Researcher: The target is a bacterial ATPase: MKIAIPTAQGKLAMHFGHCETFTLIDVADQTITTTEEVQAPPHEPGLLPRWLGEKGVSHIIAGGMGQHAQQLFGNQNINVIVGAPAETASELVTRYLAGDLTTGINLCDH

The starting design is an 85-residue minibinder: SPDLARMSDEELEEYFLRLALSYYPGREERVRRAFAYALELLRRGRSAEEVLRELVRRFGAGADVYDIYDWLAEMREEIERRRAQ

Modelled complex:
Amino acid sequence: MKIAIPTAQGKLAMHFGHCETFTLIDVADQTITTTEEVQAPPHEPGLLPRWLGEKGVSHIIAGGMGQHAQQLFGNQNINVIVGAPAETASELVTRYLAGDLTTGINLCDH
Amino acid sequence: SPDLARMSDEELEEYFLRLALSYYPGREERVRRAFAYALELLRRGRSAEEVLRELVRRFGAGADVYDIYDWLAEMREEIERRRAQ
């Protein structure tokens, strides 16, 4: 699996569309195998899910994301985890894999 | 889908407002207020980051706030592109 984390100043950016980089983490057998930082593309809402999909991303962990944006990721077969706290990419992925990732308020549920 | 490049600035604003209302039909008053507030901040030259921060401060975090911000960012990009032509 490949997990994308929008990153600003070493931590999860609060909005996926305005981050400095994406941290891409490869996971095999419940273990982080590689970590890569890539520069975020220009700010175009429809571009980002396709661009990540073309990189083979299967999951995104985000802070704030609207229903329309989540639908765009879903169209690329990217699983979306919203409401995650402002932690480092490795901390978020480790907690996600352990089933311990606590998500805060994102009012897009239901 | 309508051709955004052929819309006037006012038509773009109405298009994105109607799109926001279609995604959040139970929240019409809130959506209209948030959209208008964000649009006013953009017109006053506030940065994208400032607009999102102020939306969240005034209306709270929520899916509607994030979508409204994203759509207005797309609208602004289109307006800037046409001014360069």

Where do they meet?

Modeller: At the target loops carrying Met14, His15, His18 and Gly63 to Gly66, and the helix carrying Gln67, His68, Ala69 and Gln71, with Pro45, Asn106 and Asp109 nearby. The binder's fourth helix supplies most of the contact. All structures and binding outcomes here are computed predictions, not measurements.

Researcher: Call the best design so far the parent. What does mutating binder Asp67 to Thr do?

Modeller: Computed binding goes down sharply. Asp67, in helix 4, lies against target Gly66 and His68 and hydrogen-bonds to the backbone of target Gln67, His68 and Ala69. With Thr, the binder cannot be placed reliably. The carboxylate probably caps the start of the target helix, where exposed backbone NH groups suit a negative charge.

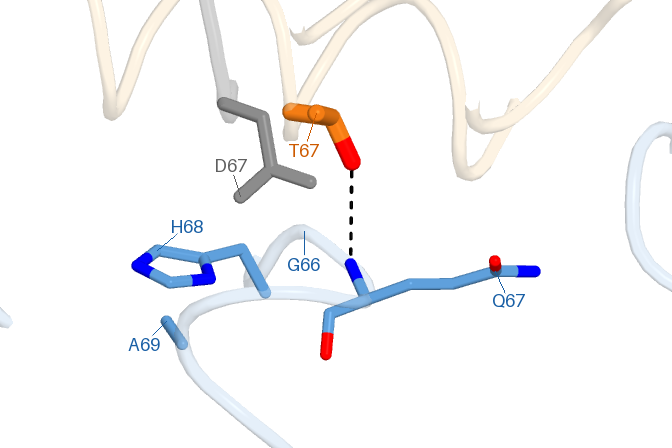
Asp67 to Thr beside target Gly66 to Ala69, with the old side chain gray, the new one orange and target residues blue. Each close-up shows one of several predicted models, with close polar atoms joined by dashes; the text follows the consensus of the predictions, so the two can differ.

Researcher: And Tyr24 to His, Arg27 to Tyr and Asp67 to Asn?

Modeller: That design underperforms badly in silico, again with no dependable placement. In the parent, loop residue Tyr24 contacts target Gln67 and bonds to its backbone, while Arg27 grazes target Leu107. Losing the Asp67 charge is a plausible cause, though not isolated here.

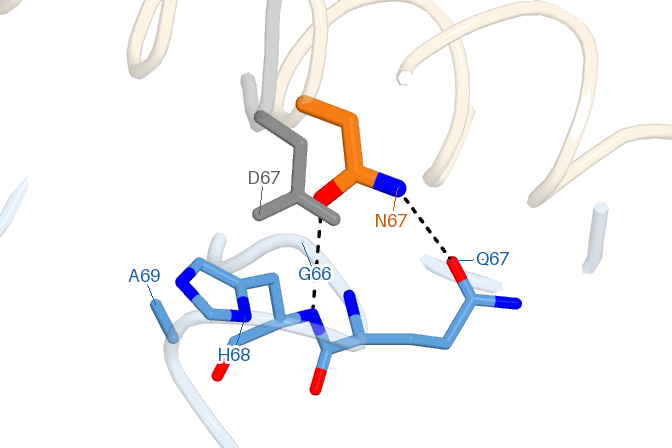
Asp67 to Asn beside target Gly66, Gln67, His68 and Ala69.

Researcher: Val56 to Ile?

Modeller: Computed binding goes up, and this becomes the parent. Neither side chain touches the target steadily, but the helix 3 neighbors Leu52 and Arg53 now reach target Met14, while binder Ala63 leaves target Cys108. The extra methyl group may act indirectly, adjusting how helix 3 sits.

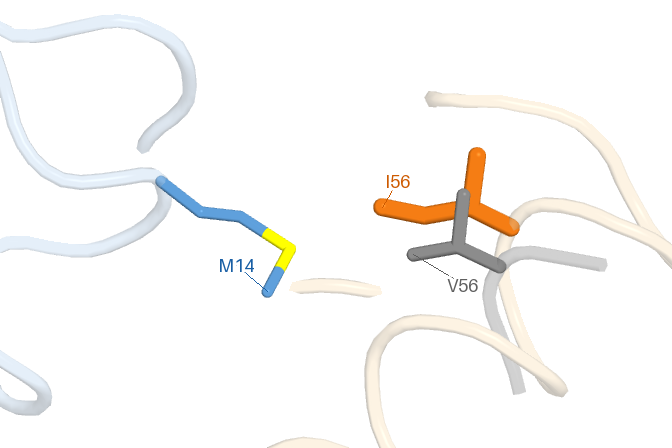
Val56 to Ile with target Met14.

Researcher: What about Glu49 to Thr, Trp71 to Ser and Glu77 to Tyr?

Modeller: Together they are predicted to be harmless, and the parent stays. Thr49 drops light contacts with target Met14 and His18, and Ser71 loses tryptophan's packing and hydrogen bond with target His68. Binder Leu52 and Arg53 also lose contacts. Tyr77, however, spreads over target Pro42, His43 and Glu44, where Glu met only His43, which may compensate.

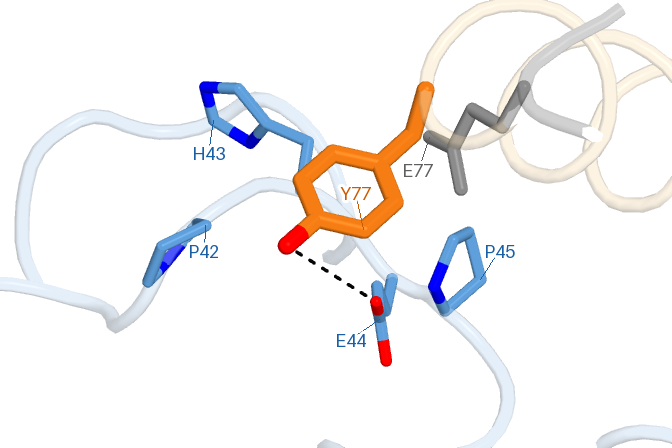
Glu77 to Tyr beside target Pro42 to Pro45.

Researcher: Tyr24 to Phe with Glu74 to Ile?

Modeller: The pair is computed to be strongly unfavorable. Phe24 rests against target Gln67 but lacks the hydroxyl that bonded to its backbone. Ile74 contacts target Pro45, as Glu did. The lost bond or the lost charge could matter, but the contacts do not clearly explain so large a drop.

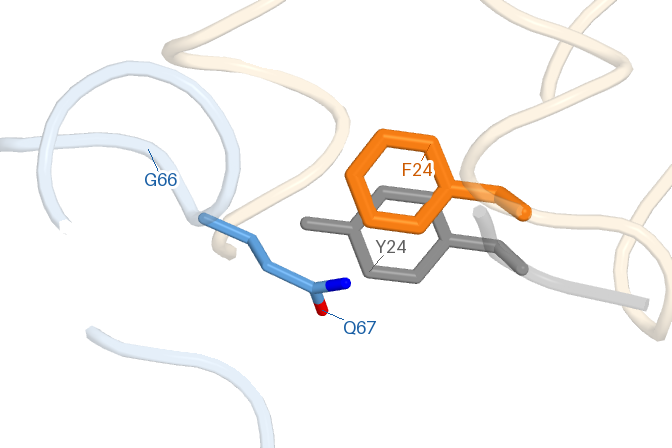
Tyr24 to Phe beside target Gly66 and Gln67.

Researcher: Trp71 to Phe?

Modeller: It outperforms the parent in silico and is carried forward. Phe keeps a ring against target His68 without the indole's hydrogen bond, so the smaller ring may simply fit better. The gain comes even though Tyr24 loses its bond to target Gln67, Arg53 leaves target Met14, and Asp67 loses its packing against target His68.

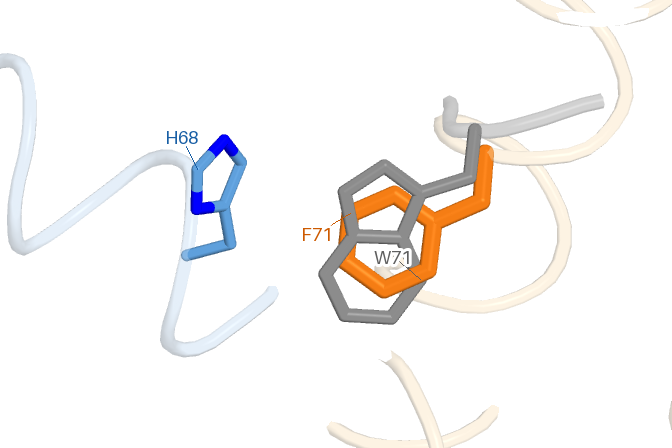
Trp71 to Phe beside target His68.

Researcher: How do Tyr69 to Phe and Met75 to Phe fare?

Modeller: They are predicted to be helpful, and both join the parent. Phe69 still lies against target His15 and His18, giving up only tyrosine's hydrogen bond to His18. Position 75 has no steady target contact either way, so any effect there is probably within the binder. Neither mutation can be credited alone.

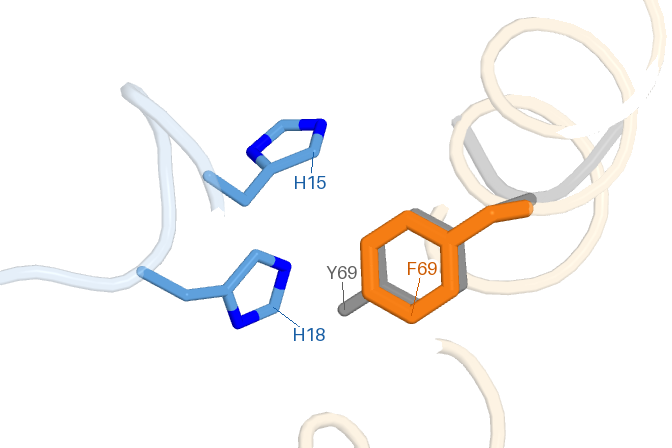
Tyr69 to Phe beside target His15 and His18.

Researcher: Leu52 to Glu and Glu77 to Thr?

Modeller: Computed binding goes down steeply. Leu52 covers target Met14 and His15, whereas Glu hydrogen-bonds to target His15 and His18. Meanwhile Asp70 loses its bond to target His15, and Thr77 loses glutamate's bond to target His43. The new bonds, and contacts gained elsewhere, apparently cannot repay those losses and the cost of burying a charge.

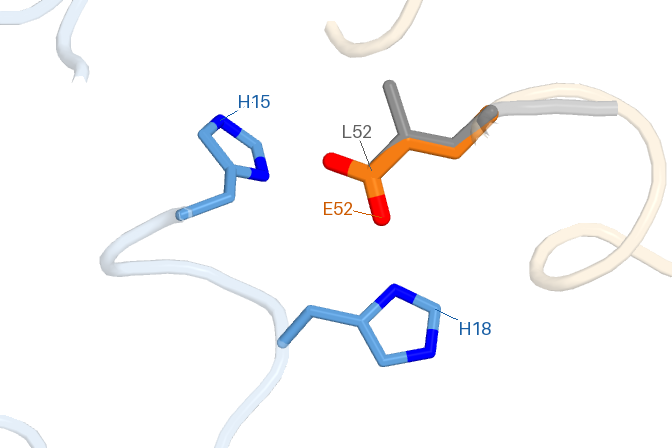
Leu52 to Glu beside target His15 and His18, with the old binder overlaid on the new pose.

Researcher: Tyr24 to Asn, Arg27 to Lys and Arg76 to Lys?

Modeller: This set is computed to be favorable and becomes the parent. Lys27 forms a salt bridge with target Asp109, where Arg had no steady contact. Asn24 only brushes target Gln67, and position 76 stays off the interface. Ile56 gains contact with target Met14, Tyr66 a bond to that residue's backbone, and Ala63 contact with target Gln67, while Tyr23 loses a bond to target His68. The salt bridge is an appealing explanation, but is not isolated.

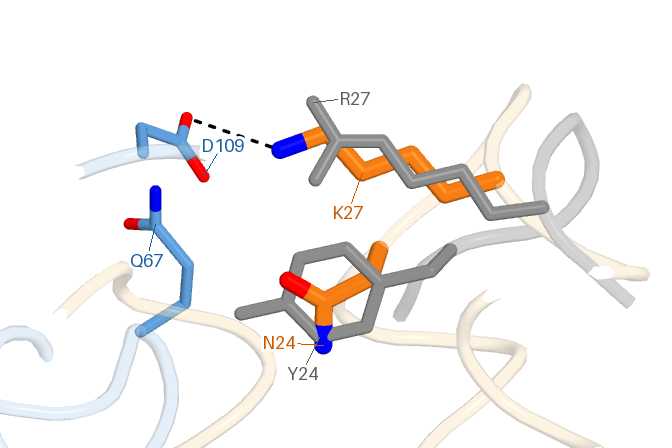
Tyr24 to Asn and Arg27 to Lys with target Gln67 and Asp109.

Researcher: Asp64 to Tyr?

Modeller: Computed binding holds level, so Asp64 stays. Tyr removes a negative charge near target Asp109 but makes no lasting contact, and Tyr66 loses its bond to target Met14. Any relief from repulsion seems small or offset.

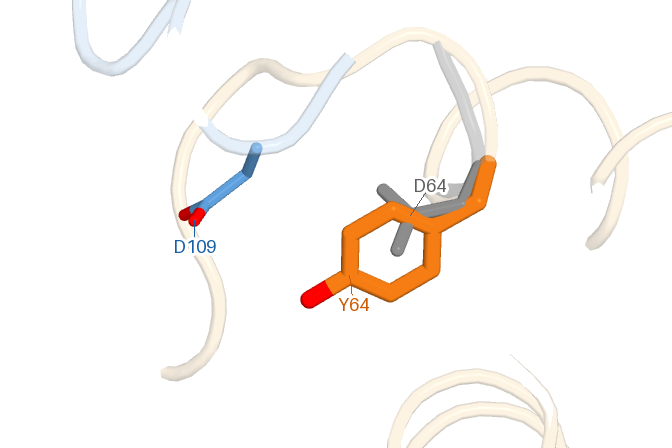
Asp64 to Tyr with target Asp109.

Researcher: Ile56 to Leu, Phe69 to Tyr and Phe71 to Trp?

Modeller: That design underperforms in silico. Leu56 still meets target Met14, Trp71 still meets target His68, and Tyr69 regains the bond to target His18, while Tyr66 loses its backbone bond. The result fits the earlier preference for Phe71, and shows that adding a hydrogen bond need not improve a design.

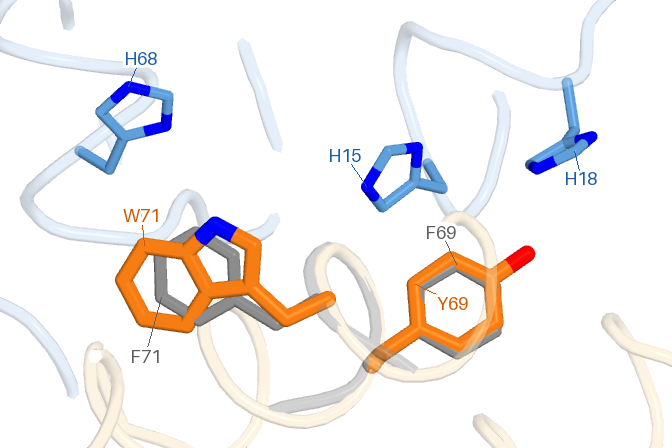
Phe69 to Tyr and Phe71 to Trp with target His15, His18 and His68.

Researcher: Glu49 to Asp?

Modeller: It is computed to be neutral and is not kept. Glu skims target Met14, and the shorter Asp skims target Met14 and His18, suggesting a tolerant edge position.

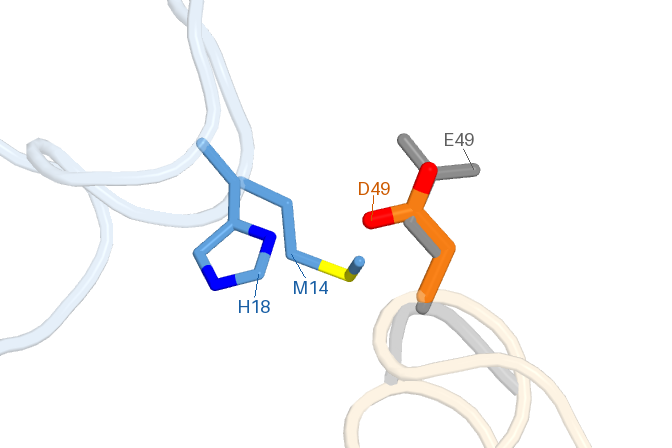
Glu49 to Asp with target Met14 and His18.

Researcher: What of Tyr23 to Ser with Phe71 to Asn?

Modeller: They are predicted to be very harmful. Tyr23, in helix 1, lies across target Gln67 and His68 and hydrogen-bonds to target Gln71. Ser hardly reaches that helix, and binder Asn71 loses hold of target His68. Ser71 was tolerated in a design retaining Tyr23, so losing Tyr23, or both rings together, is the likely problem.

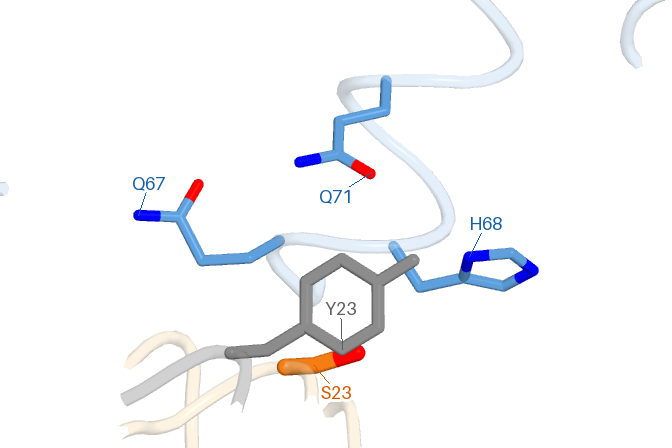
Tyr23 to Ser beside target Gln67, His68 and Gln71.

Researcher: Tyr66 to Glu?

Modeller: Computed binding goes down. Glu keeps contact with target Gly64 and Met65, but loses target His15 and the bond to the target Met14 backbone. Ile56 also leaves target Met14. Tyrosine's long ring and hydroxyl seem suited to bridging these two loops.

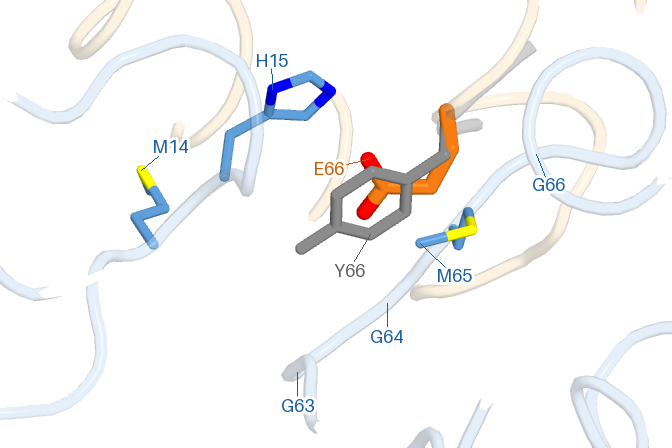
Tyr66 to Glu with target Met14, His15 and Gly63 to Gly66.

Researcher: Ala48 to Ser and Gly62 to Ser?

Modeller: The design matches the parent in silico and does not replace it. Position 48 grazes target His18 either way, and Ser62, in the loop before helix 4, loses faint contacts with target Asn106 and Asp109. Neither hydroxyl finds a target partner.

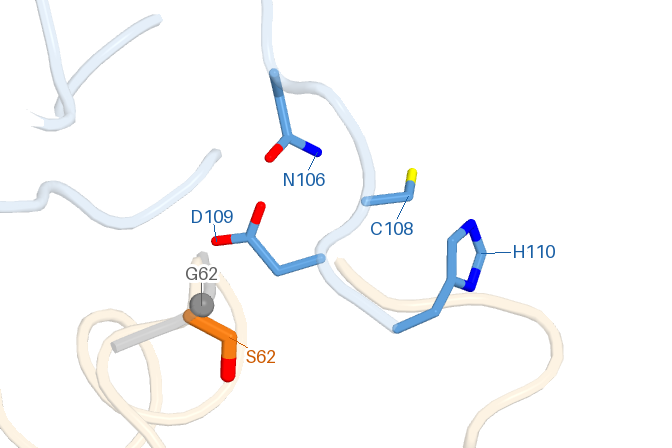
Gly62 to Ser with target Asn106, Cys108, Asp109 and His110.

Researcher: Gly62 to Met, Tyr66 to His and Glu77 to Leu?

Modeller: These are computed to be unfavorable. Met62 and Leu77 turn glancing contacts into fuller ones, with target Asp109 and Pro45 respectively. But His66, like Glu66, loses target His15 and the Met14 backbone bond, which points to the missing tyrosine.

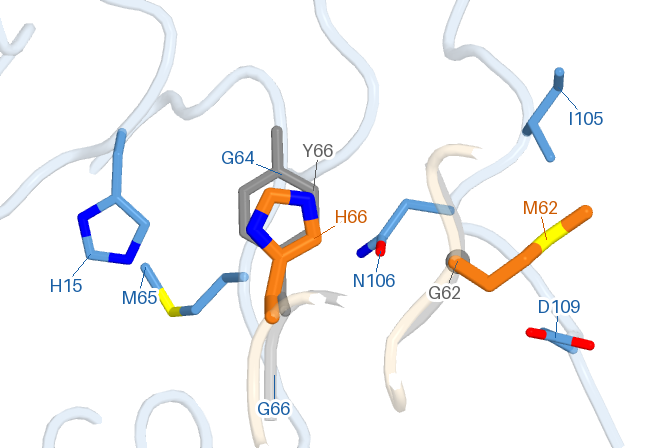
Tyr66 to His and Gly62 to Met with target His15, Gly64, Met65 and Asp109.

Researcher: Gly62 to Ala?

Modeller: It is predicted to be harmless, with no gain, so Gly stays. Like Ser, Ala gives up the light touch on target Asn106 and Asp109, which appears dispensable.

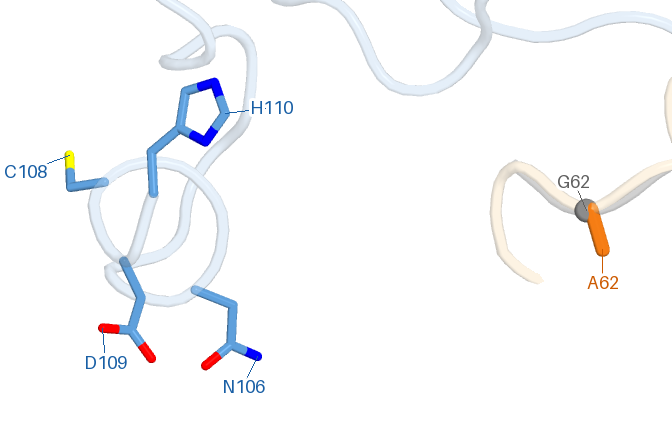
Gly62 to Ala with target Asn106, Cys108, Asp109 and His110.

Researcher: Asn24 to Ser, Ala48 to Thr and Asp70 to Asn?

Modeller: Computed binding goes down a long way. Ser24 loses a marginal contact with target Gln67, and Thr48 still grazes target His18. Asn70 touches target His15 without aspartate's hydrogen bond, while Ile56 and Tyr66 lose their links to target Met14. Asp70 is the main suspect, since a carboxylate is a stronger acceptor than an amide, but the other mutations may contribute.

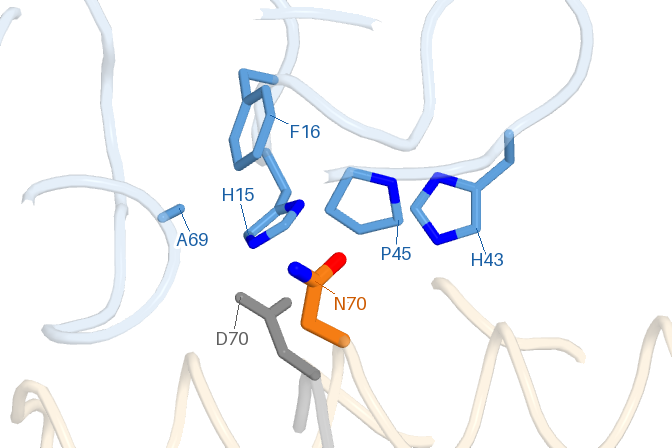
Asp70 to Asn with target His15, Phe16, His43, Pro45 and Ala69.

Researcher: Ala61 to Gln and Asp67 to Asn?

Modeller: The pair greatly underperforms in silico. Loop position 61 merely trades a faint contact with target Asn106 for one with Leu107. Asn67 keeps the backbone bonds to target Gln67 and His68, yet it, Tyr23 and Ala63 all lose packing against target Gln67. Every design lacking Asp67 fares far worse, suggesting that its charge matters beyond hydrogen bonding.

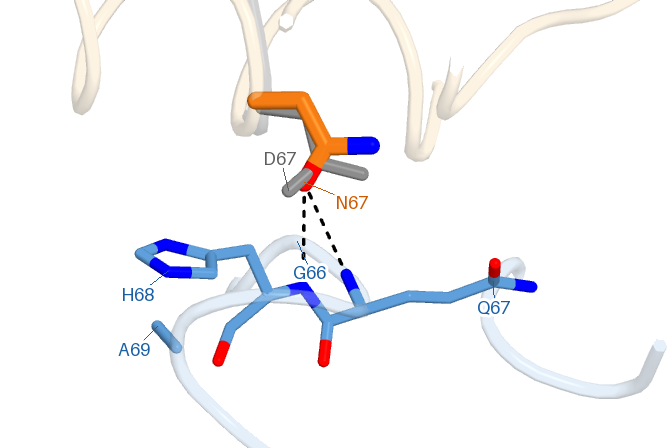
Asp67 to Asn with target Gly66 to Ala69.

Researcher: Which design is best overall?

Modeller: The one carrying Tyr24 to Asn, Arg27 to Lys, Val56 to Ile, Tyr69 to Phe, Trp71 to Phe, Met75 to Phe and Arg76 to Lys. It far outperforms the start in silico, with a confidently predicted interface. Its sequence is: SPDLARMSDEELEEYFLRLALSYNPGKEERVRRAFAYALELLRRGRSAEEVLRELIRRFGAGADVYDIFDFLAEFKEEIERRRAQ

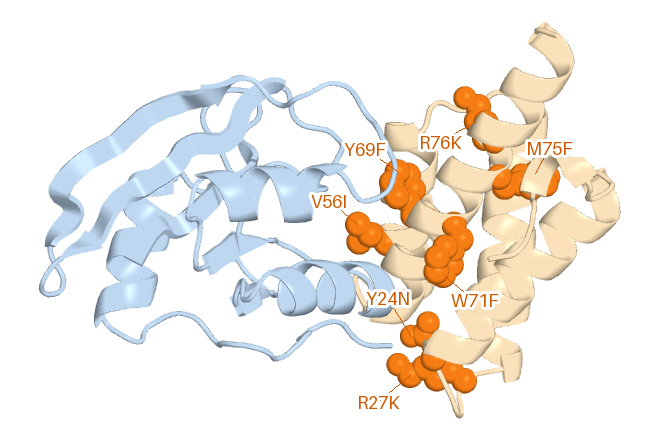
The final complex, with the target pale blue, the binder pale orange and side chains that differ from the start as orange spheres.

Researcher: What does this target want from a binder?

Modeller: The predictions favor two aspartates on helix 4: Asp67 at the start of the target helix and Asp70 at target His15. Around them they favor rings, with Tyr23 and Phe71 against target His68, Tyr66 bridging the target's Met14 and Gly64 loops, and Phe69 against target His15 and His18. Aliphatic Leu52 and Ile56 cover target Met14, and Lys27 pairs with target Asp109. The evidence for Tyr23, Lys27, Leu52, Phe69 and Asp70 comes only from combined mutations.

Binder positions 48, 49, 62 and 64 tolerate some change. The predictions argue against neutralizing either key aspartate, putting an acid at 52, replacing Tyr66, pairing Phe24 with Ile74, or swapping both rings beside target His68 for small polar side chains.